The target was the sugar lactone lactonase YvrE from Actinomycetes.

Target sequence: MSARNVEDVEPVGDVRARFGEGPCWDPATETLLWVDIAGGALHRTTANGTTANGETANGETANGETARTVLGGEVAAAFPTDRGTVAVARDNTLLEISGGEVVGELAGLTPQPRMRFNDGGCDPRGRLLIGTMHLDKEPGTAALYRLDEDLVPVATGATVSNGLGWSPDGTRLYYADSPTLRVDVFDYDPGTGVPTGRRVLADVSDSGGRPDGLTVDAEGCIWVAMILGGEIRRYTPDGALDRVIALPVSHPTSVAFGGPDLTQLFVTTGWEPLSEAERAAQPLAGRLLRLDPGVRGLPSPPLALD

Starting minibinder sequence: MSRRDQIKEALLKELTDLYDAILHLGYRVHAGEASEKQKRDLEEAKAAFERVKAEYHRWAGDEGAEESVDKILRD

This is the structural model for those sequences.
């Protein structure tokens, strides 16, 4: 049964991102990784937003982790690795970050004019799937890739490859290519990392926004941020709309579970696309937000490099 | 907010709405799923986008207009 109301949300920390994205909980450090695409930065934030010294620029979290790494370019996504490092998608390159410093390159897209990485995630075996988008959003020019030794395409014909997440047993992949105004589902082989049988799960065209980042909870339901729609939606694995959570910002961009026992839902948001009047009316725009979703998330495995 | 600022805000809103429509309709035409009406709607939206962008440019000046449209296209 759906209810539309503005949930109690709280800002986490004091960062205002130009365009926040790519939230991913790192259980090993008990921090949320997230990025500011337009700000060219990787952020790491404790569940409560605490810092060691109260500083935000290149300071530390209360857990002693680097809170902010400025990389330049467009930084689209970040993932903890099984080496204790962070993989970061910047422009068309996957970088490896250790202690706030670039220590290597993991992979790069074959050169394609005006193409960059966008959203991604790690499957239950730690395989990275990551999509792309054309900067002018030319229809059908983007793809979803799996990181083997190199990037191999696993779904083509995307326009703005965005949210993805796996069912609890790893046998389904949920996926949003934003201009389709759908959440789709693939059958997924967790042994090989191959998605097949793409079909519509839900048509989301009634929201007034576009599907952006998504995640899956422990009950198997799909949470999707509706950018421009000012809401988060929860769909059942059969595609029924279960919940709508209205937000005090028009541009929620993505969602991730985190915090103790994965009981908190974090929401990244955009600020830069807003007009001056909209920014004045939306004081939380660009902030990382947190709410109690009433359900637990699923662990996100680290990217398997070793 | 000045009259100039109010007009610029309204034009930016319109550009945002038109761009969102162009993005979805463009997908449907590319995918071969668009009705004949949707194909016409796409062409009308593209034409409207260019007209509103030009009008925004007249009110904002060249540098301001390009910056704001770039922000609309981000995402």
């Amino acid at each position: 049964m759906s209810a539309r109301n503005v949930e109690d949300v709280e800002p986490v920390g004091d960062v205002r991102a130009r365009f926040g994205e790519g939230p991913c909980w790192d259980p090993a450090t008990e921090t949320l990784l997230w990025v500011d695409i337009a700000g060219g930065a990787l952020h790491r934030t404790t569940a409560n937003g605490t810092t060691a010294n109260g500083e935000t620029a290149n300071g530390e979290t209360a857990n002693g982790e680097t809170a902010r790494t400025v990389l330049g370019g467009e930084v689209a996504a970040a993932f903890p690795t099984d080496r204790g490092t962070v993989a970061v998608a910047r422009d068309n390159t996957l970088l490896e970050i250790s202690g706030g410093e670039v220590v290597g390159e993991l992979a790069g897209l074959t050169p394609q004019p005006r193409m960059r990485f966008n959203d991604g995630g790690c499957d239950p075996r730690g395989r990275l799937l990551i999509g792309t988008m054309h900067l002018d959003k030319e229809p059908g020019t983007a793809a979803l890739y799996r990181l083997d030794e190199d990037l191999v395409p696993v779904a083509t014909g995307a326009t703005v490859s965005n949210g993805l997440g796996w069912s609890p047993d790893g046998t389904r992949l949920y996926y949003a290519d934003s201009p389709t105004l759908r959440v789709d589902v693939f059958d997924y082989d967790p042994g090989t990392g191959v998605p097949t049988g793409r079909r519509v799960l839900a048509d989301v065209s009634d929201s007034g926004g576009r599907p952006d980042g998504l995640t899956v909870d422990a009950e198997g339901c799909i949470w999707v941020a509706m950018i421009l729609g000012g809401e988060i939606r929860r769909y059942t694995p059969d595609g029924a709309l279960d919940r709508v959570i209205a937000l005090p910002v028009s541009h929620p961009t993505s969602v991730a579970f985190g915090g103790p026992d994965l009981t908190q839902l974090f929401v990244t948001t955009g600020w830069e696309p807003l007009s001056e009047a909209e920014r004045a009316a939306q004081p939380l725009a660009g902030r990382l937000l947190r709410l109690d979703p009433g359900v637990r998330g699923l662990p996100s495995p680290p990217l398997a490099l070793d | 907010m000045s009259r100039r600022d109010q007009i610029k805000e309204a034009l930016l809103k319109e550009l945002t709405d038109l761009y969102d429509a162009i993005l979805h309709l463009g997908y449907r035409v590319h995918a071969g799923e668009a009705s004949e009406k949707q194909k016409r709607d796409l062409e009308e939206a593209k034409a409207a986008f260019e007209r509103v962008k030009a009008e925004y440019h007249r009110w904002a000046g060249d540098e301001g207009a390009e910056e704001s449209v770039d922000k609309i296209l981000r995402d």

All structures and binding outcomes here were predicted by computation, not measured.

## Variant 1: D75→I

Substituting the binder's last residue, D75→I, raised computed binding. The aspartate had formed a salt bridge with target R210 but sat near the similarly charged D212. Isoleucine hydrogen-bonded to R210 through its backbone and nestled against target I227, L228 and P273. Trading charge repulsion for hydrophobic contact probably helped, and this variant became the parent sequence.

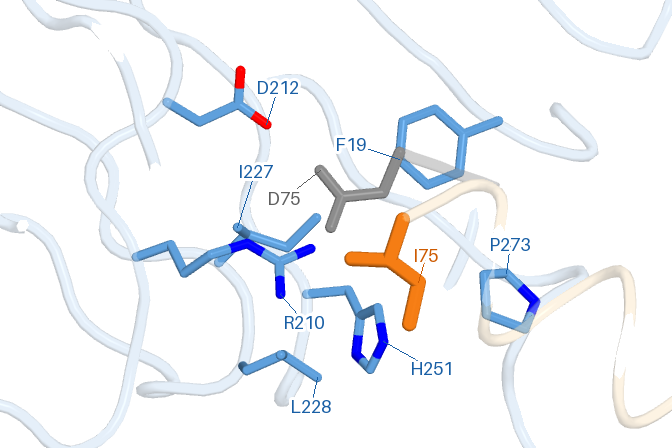
D75→I, with the old side chain gray, the new one orange, and target residues including R210, D212, I227, L228 and P273 blue. Throughout, dashed lines are the polar contacts of just the one model drawn; the text goes by what most predictions agree on, which may be fewer bonds.

## Variant 2: A48→E

In the binder's second helix, A48→E was predicted to be tolerated, without benefit. Neither residue made steady contact with the target, and binder I75 lost touch with target L228 at no evident cost. The parent sequence kept alanine.

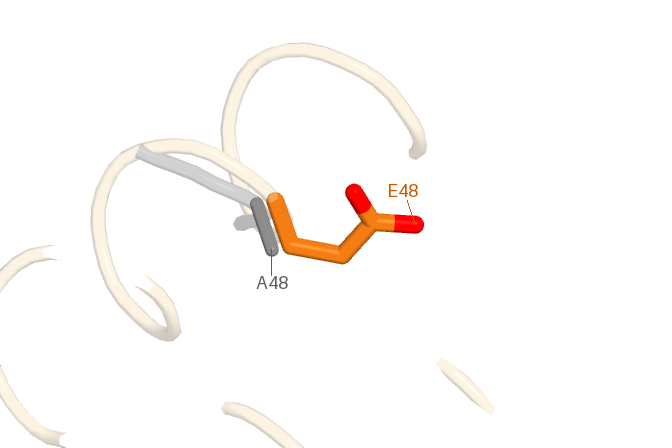
A48→E, with no target residue near enough to draw.

## Variant 3: L23→F

The first-helix substitution L23→F was predicted to be severely damaging and was dropped. Leucine had fitted against target K137, P179 and R210. The variant could not be placed reliably, so its contacts were unknown, but the aromatic ring may have been too bulky for that space.

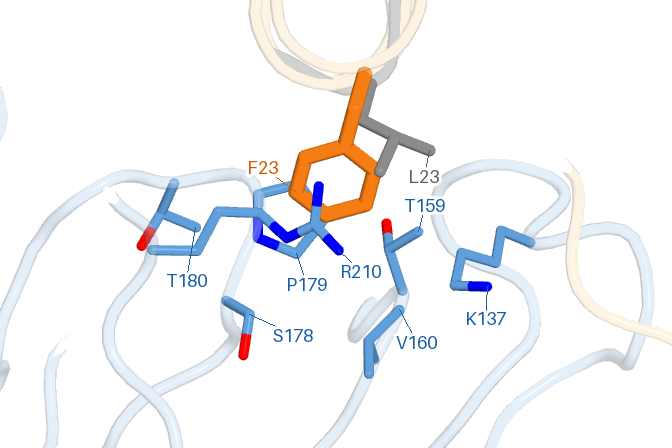
L23→F laid onto the parent's pose, near target K137, P179 and R210.

## Variant 4: G26→W

With G26→W, the design was far less likely to bind, by the model. This first-helix glycine had only grazed target P139, and with tryptophan no trustworthy arrangement of the complex emerged. A large side chain plausibly kept the helix from approaching the target loop. Glycine stayed.

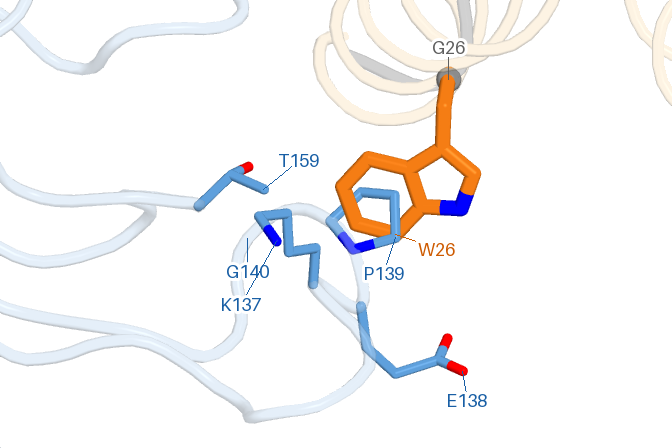
G26→W superimposed on the parent's pose, beside target K137, E138, P139 and G140.

## Variant 5: H24→Y

Computed binding held steady with H24→Y. The binder's histidine had hydrogen-bonded to the backbone of target P179 and touched L181, whereas tyrosine lay against T180 and L181. The new packing may have offset the lost bond, and the substitution was not retained.

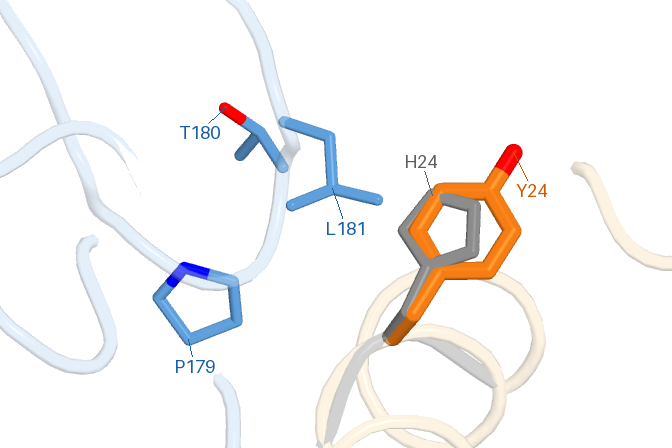
H24→Y beside target P179, T180 and L181.

## Variant 6: R74→Q

The R74→Q variant was expected to be a much weaker binder and was set aside. In the parent sequence, this third-helix arginine only brushed target K137. Glutamine skimmed target K137, E272 and P273, while binder I75 lost contact with target I227.

These small shifts hardly explained so large a drop. In the starting design, however, the arginine had formed salt bridges with target E74 and E272, so its positive charge may have mattered.

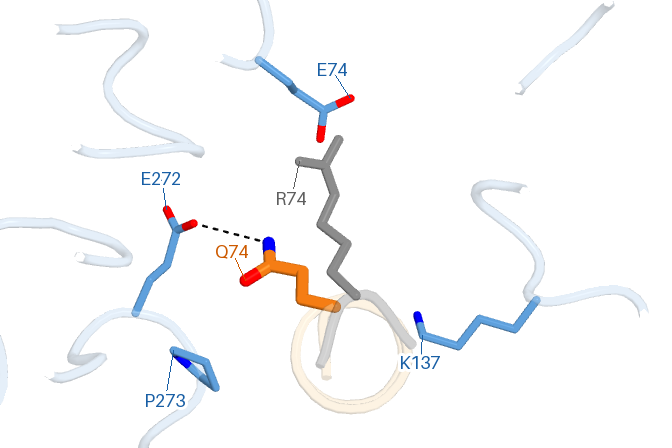
R74→Q with target E74, K137, E272 and P273.

## Variant 7: I75→L

At the binder's tip, I75→L left computed binding about the same. Leucine kept the contact with target P273 and reached F19, giving up I227, L228 and the backbone hydrogen bond to R210. Either hydrophobic side chain apparently found a suitable surface. Isoleucine remained.

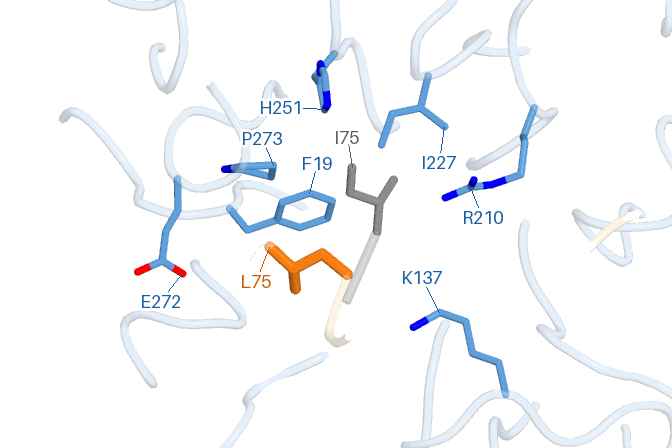
I75→L among target residues including F19, R210, I227 and P273.

## Variant 8: S68→M

S68→M, in the third helix, was predicted to be advantageous. Serine had made no lasting target contact, but the longer methionine reached target P273. That nonpolar contact may have outweighed what binder I75 lost, namely its hydrogen bond to target R210 and its contact with L228. The substitution joined D75→I in the parent sequence.

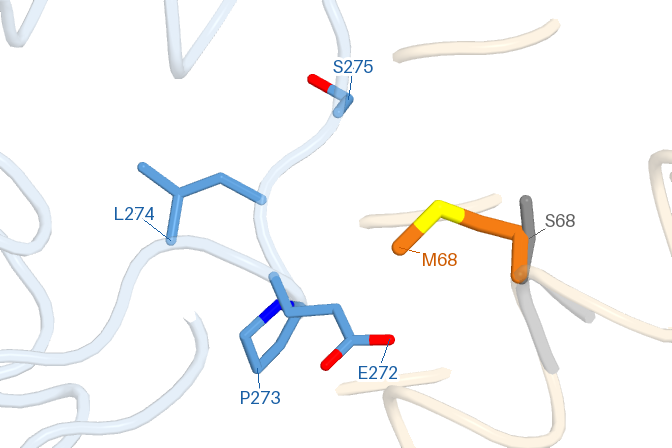
S68→M alongside target E272, P273, L274 and S275.

## Variant 9: Y27→W

By the model, Y27→W made the design neither more nor less likely to bind. The binder's tyrosine had rested on target P179 and T180 and hydrogen-bonded to R182. Tryptophan leaned against T180 and R182 without that bond, seemingly an even exchange, and was not adopted.

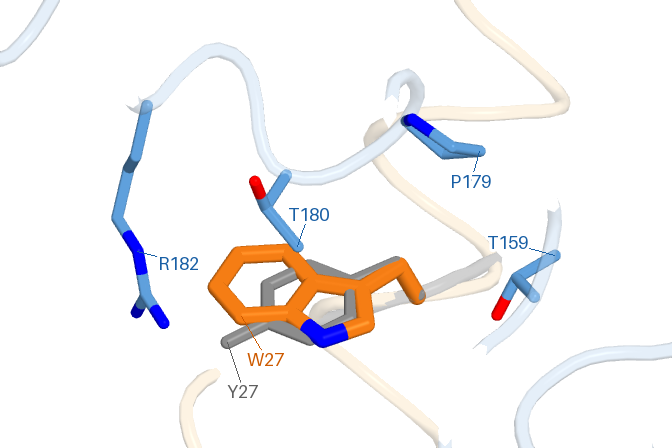
Y27→W near target P179, T180 and R182.

## Variant 10: I72→Q

The third-helix substitution I72→Q was predicted to be neutral. Both side chains only grazed target P273, suggesting little need for hydrophobicity here. Binder M68 shifted from target P273 to S275, and binder I75 picked up target R210 and L228. The parent sequence was unchanged.

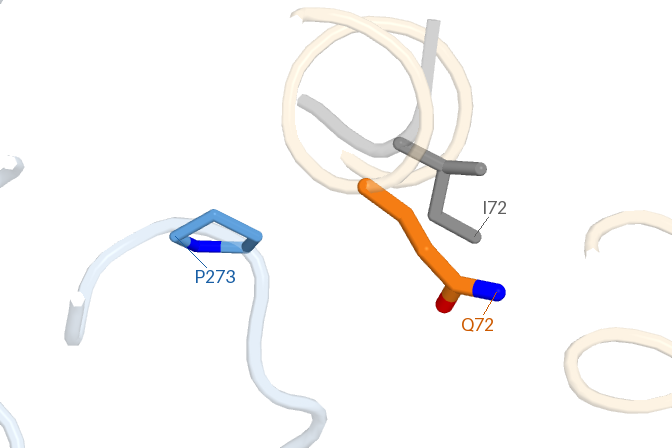
I72→Q next to target P273.

## Variant 11: D20→T

D20→T, in the first helix, was expected to give a stronger binder. Aspartate had lain against target R210 in a salt bridge, which threonine replaced with a hydrogen bond. Elsewhere, binder K71 gained target P273, binder I75 regained target L228, and binder M68 moved from target P273 to S275, while binder L23 lost target R210.

Burying a charge carries a cost, so a neutral partner for R210 may have suited this spot, although the wider repacking could also have contributed. The substitution entered the parent sequence.

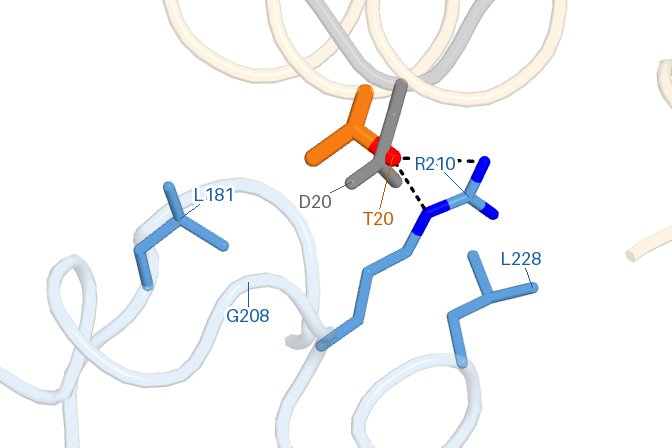
D20→T with target L181, G208, R210 and L228.

## Variant 12: Y19→Q

Computed binding scarcely moved with Y19→Q. The binder's ring had rested against target K137, whereas glutamine only brushed R210. Binder K71 gained a salt bridge with target E272, possibly compensating, and binder M68 slid from target S275 to L274. Tyrosine was kept.

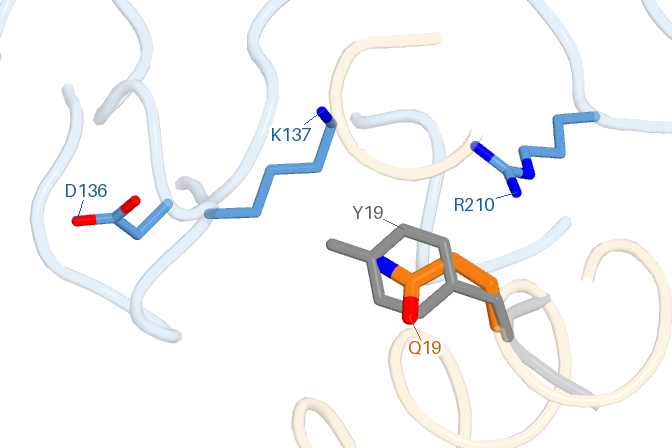
Y19→Q near target D136, K137 and R210.

## Variant 13: Y27→S

Shrinking a binder side chain with Y27→S was predicted to be tolerated, with no gain. Serine touched target P179 in place of tyrosine's contact with T180 and hydrogen bond to R182, while binder H24 gained a hydrogen bond to the target T180 backbone. Tyrosine stayed, though this result and the tryptophan variant suggested it was dispensable.

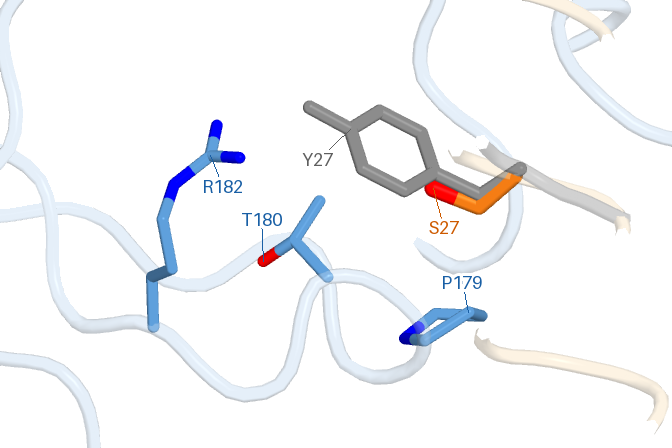
Y27→S beside target P179, T180 and R182.

## Variant 14: E9→S

The E9→S variant was expected to bind about as well as the parent sequence and was not carried forward. Serine preserved glutamate's hydrogen bond to target S275, lost its contact with A277 and removed a negative charge near E278. Binder M1 and L12 gained target A277 and S275, respectively, perhaps balancing contacts lost by binder M68 and I75.

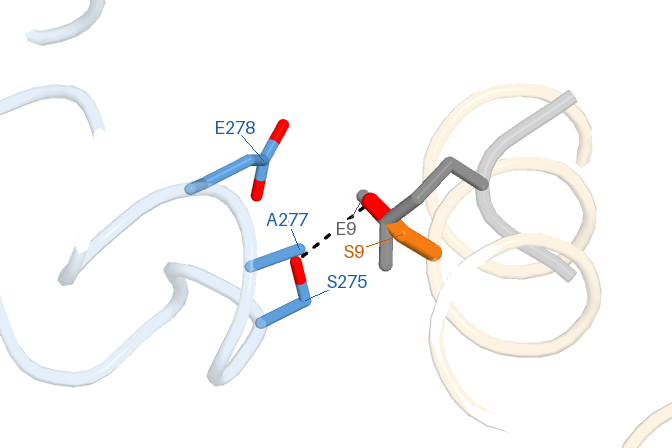
E9→S with target S275, A277 and E278.

## Variant 15: E9→T

At the same position, E9→T left computed binding level. Threonine also hydrogen-bonded to target S275, and touched E278 instead of A277. All the residues tried here kept that bond, which may explain their similar results. Glutamate remained.

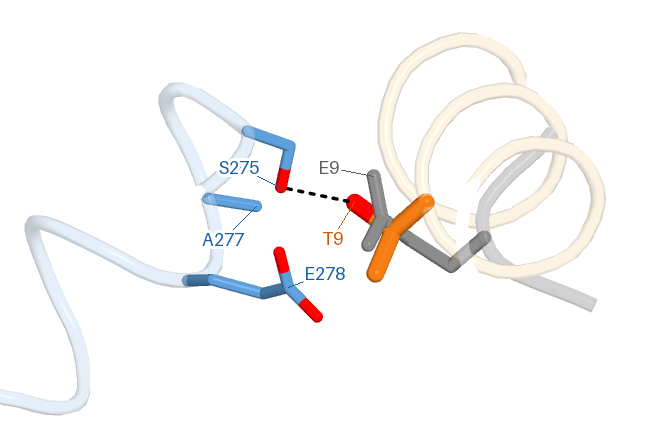
E9→T alongside target S275, A277 and E278.

## Variant 16: H24→Y

Repeated in the parent sequence that now included D20→T+S68→M, H24→Y was again predicted to be neutral. Tyrosine once more exchanged the hydrogen bond to target P179 for contact with T180, while keeping L181. Histidine was retained.

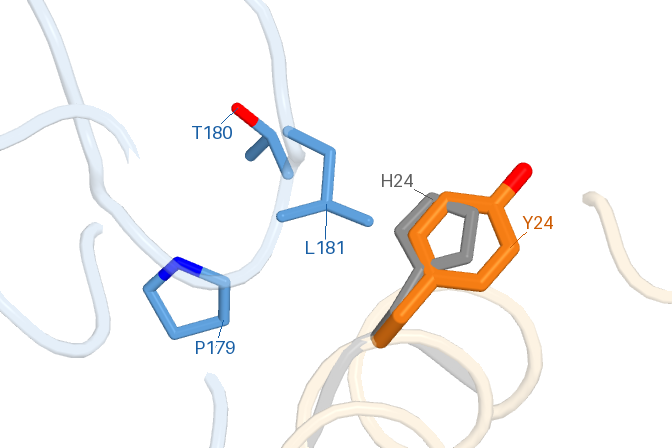
H24→Y with target P179, T180 and L181.

## Variant 17: K71→L

With K71→L, the design was about as likely to bind, by the model. Both binder side chains lay against target E272 and P273. Leucine removed a positive charge near target R279, so that repulsion was probably minor. Lysine stayed.

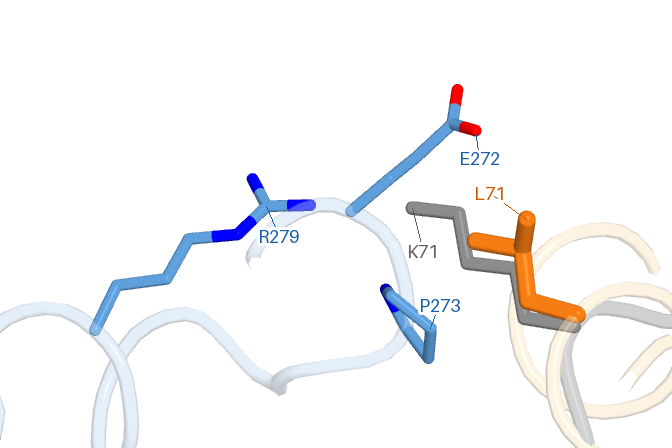
K71→L near target E272, P273 and R279.

## What the predictions favored

The best design carried D20→T+S68→M+D75→I and was expected to be a much stronger binder than the start, with a confidently predicted interface.

Final sequence: MSRRDQIKEALLKELTDLYTAILHLGYRVHAGEASEKQKRDLEEAKAAFERVKAEYHRWAGDEGAEEMVDKILRI

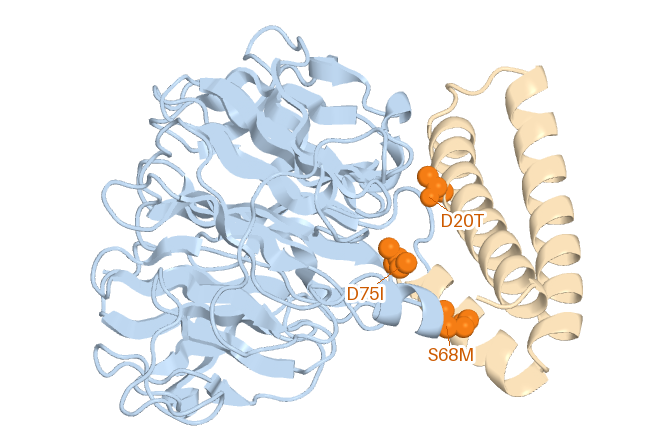
The final complex, with the target pale blue, the binder pale orange and the side chains of D20→T+S68→M+D75→I as orange spheres.

The modelled interface rested on the binder's first helix, third helix and tip. Predictions favored a small, neutral hydrogen-bonding side chain at binder position 20, facing target R210, and methionine at 68, beside the target loop from P273 to S275. At 75 they favored a hydrophobic residue, isoleucine or leucine, against target P273. Binder T16, H30 and L73 also made contacts but were never varied.

Binder positions 9, 19, 24, 27, 48, 71 and 72 accepted the alternatives tried without predicted gain. The predictions favored keeping binder L23, G26 and R74, and avoiding bulky aromatics at 23 and 26, glutamine at 74, and aspartate at 20 and 75.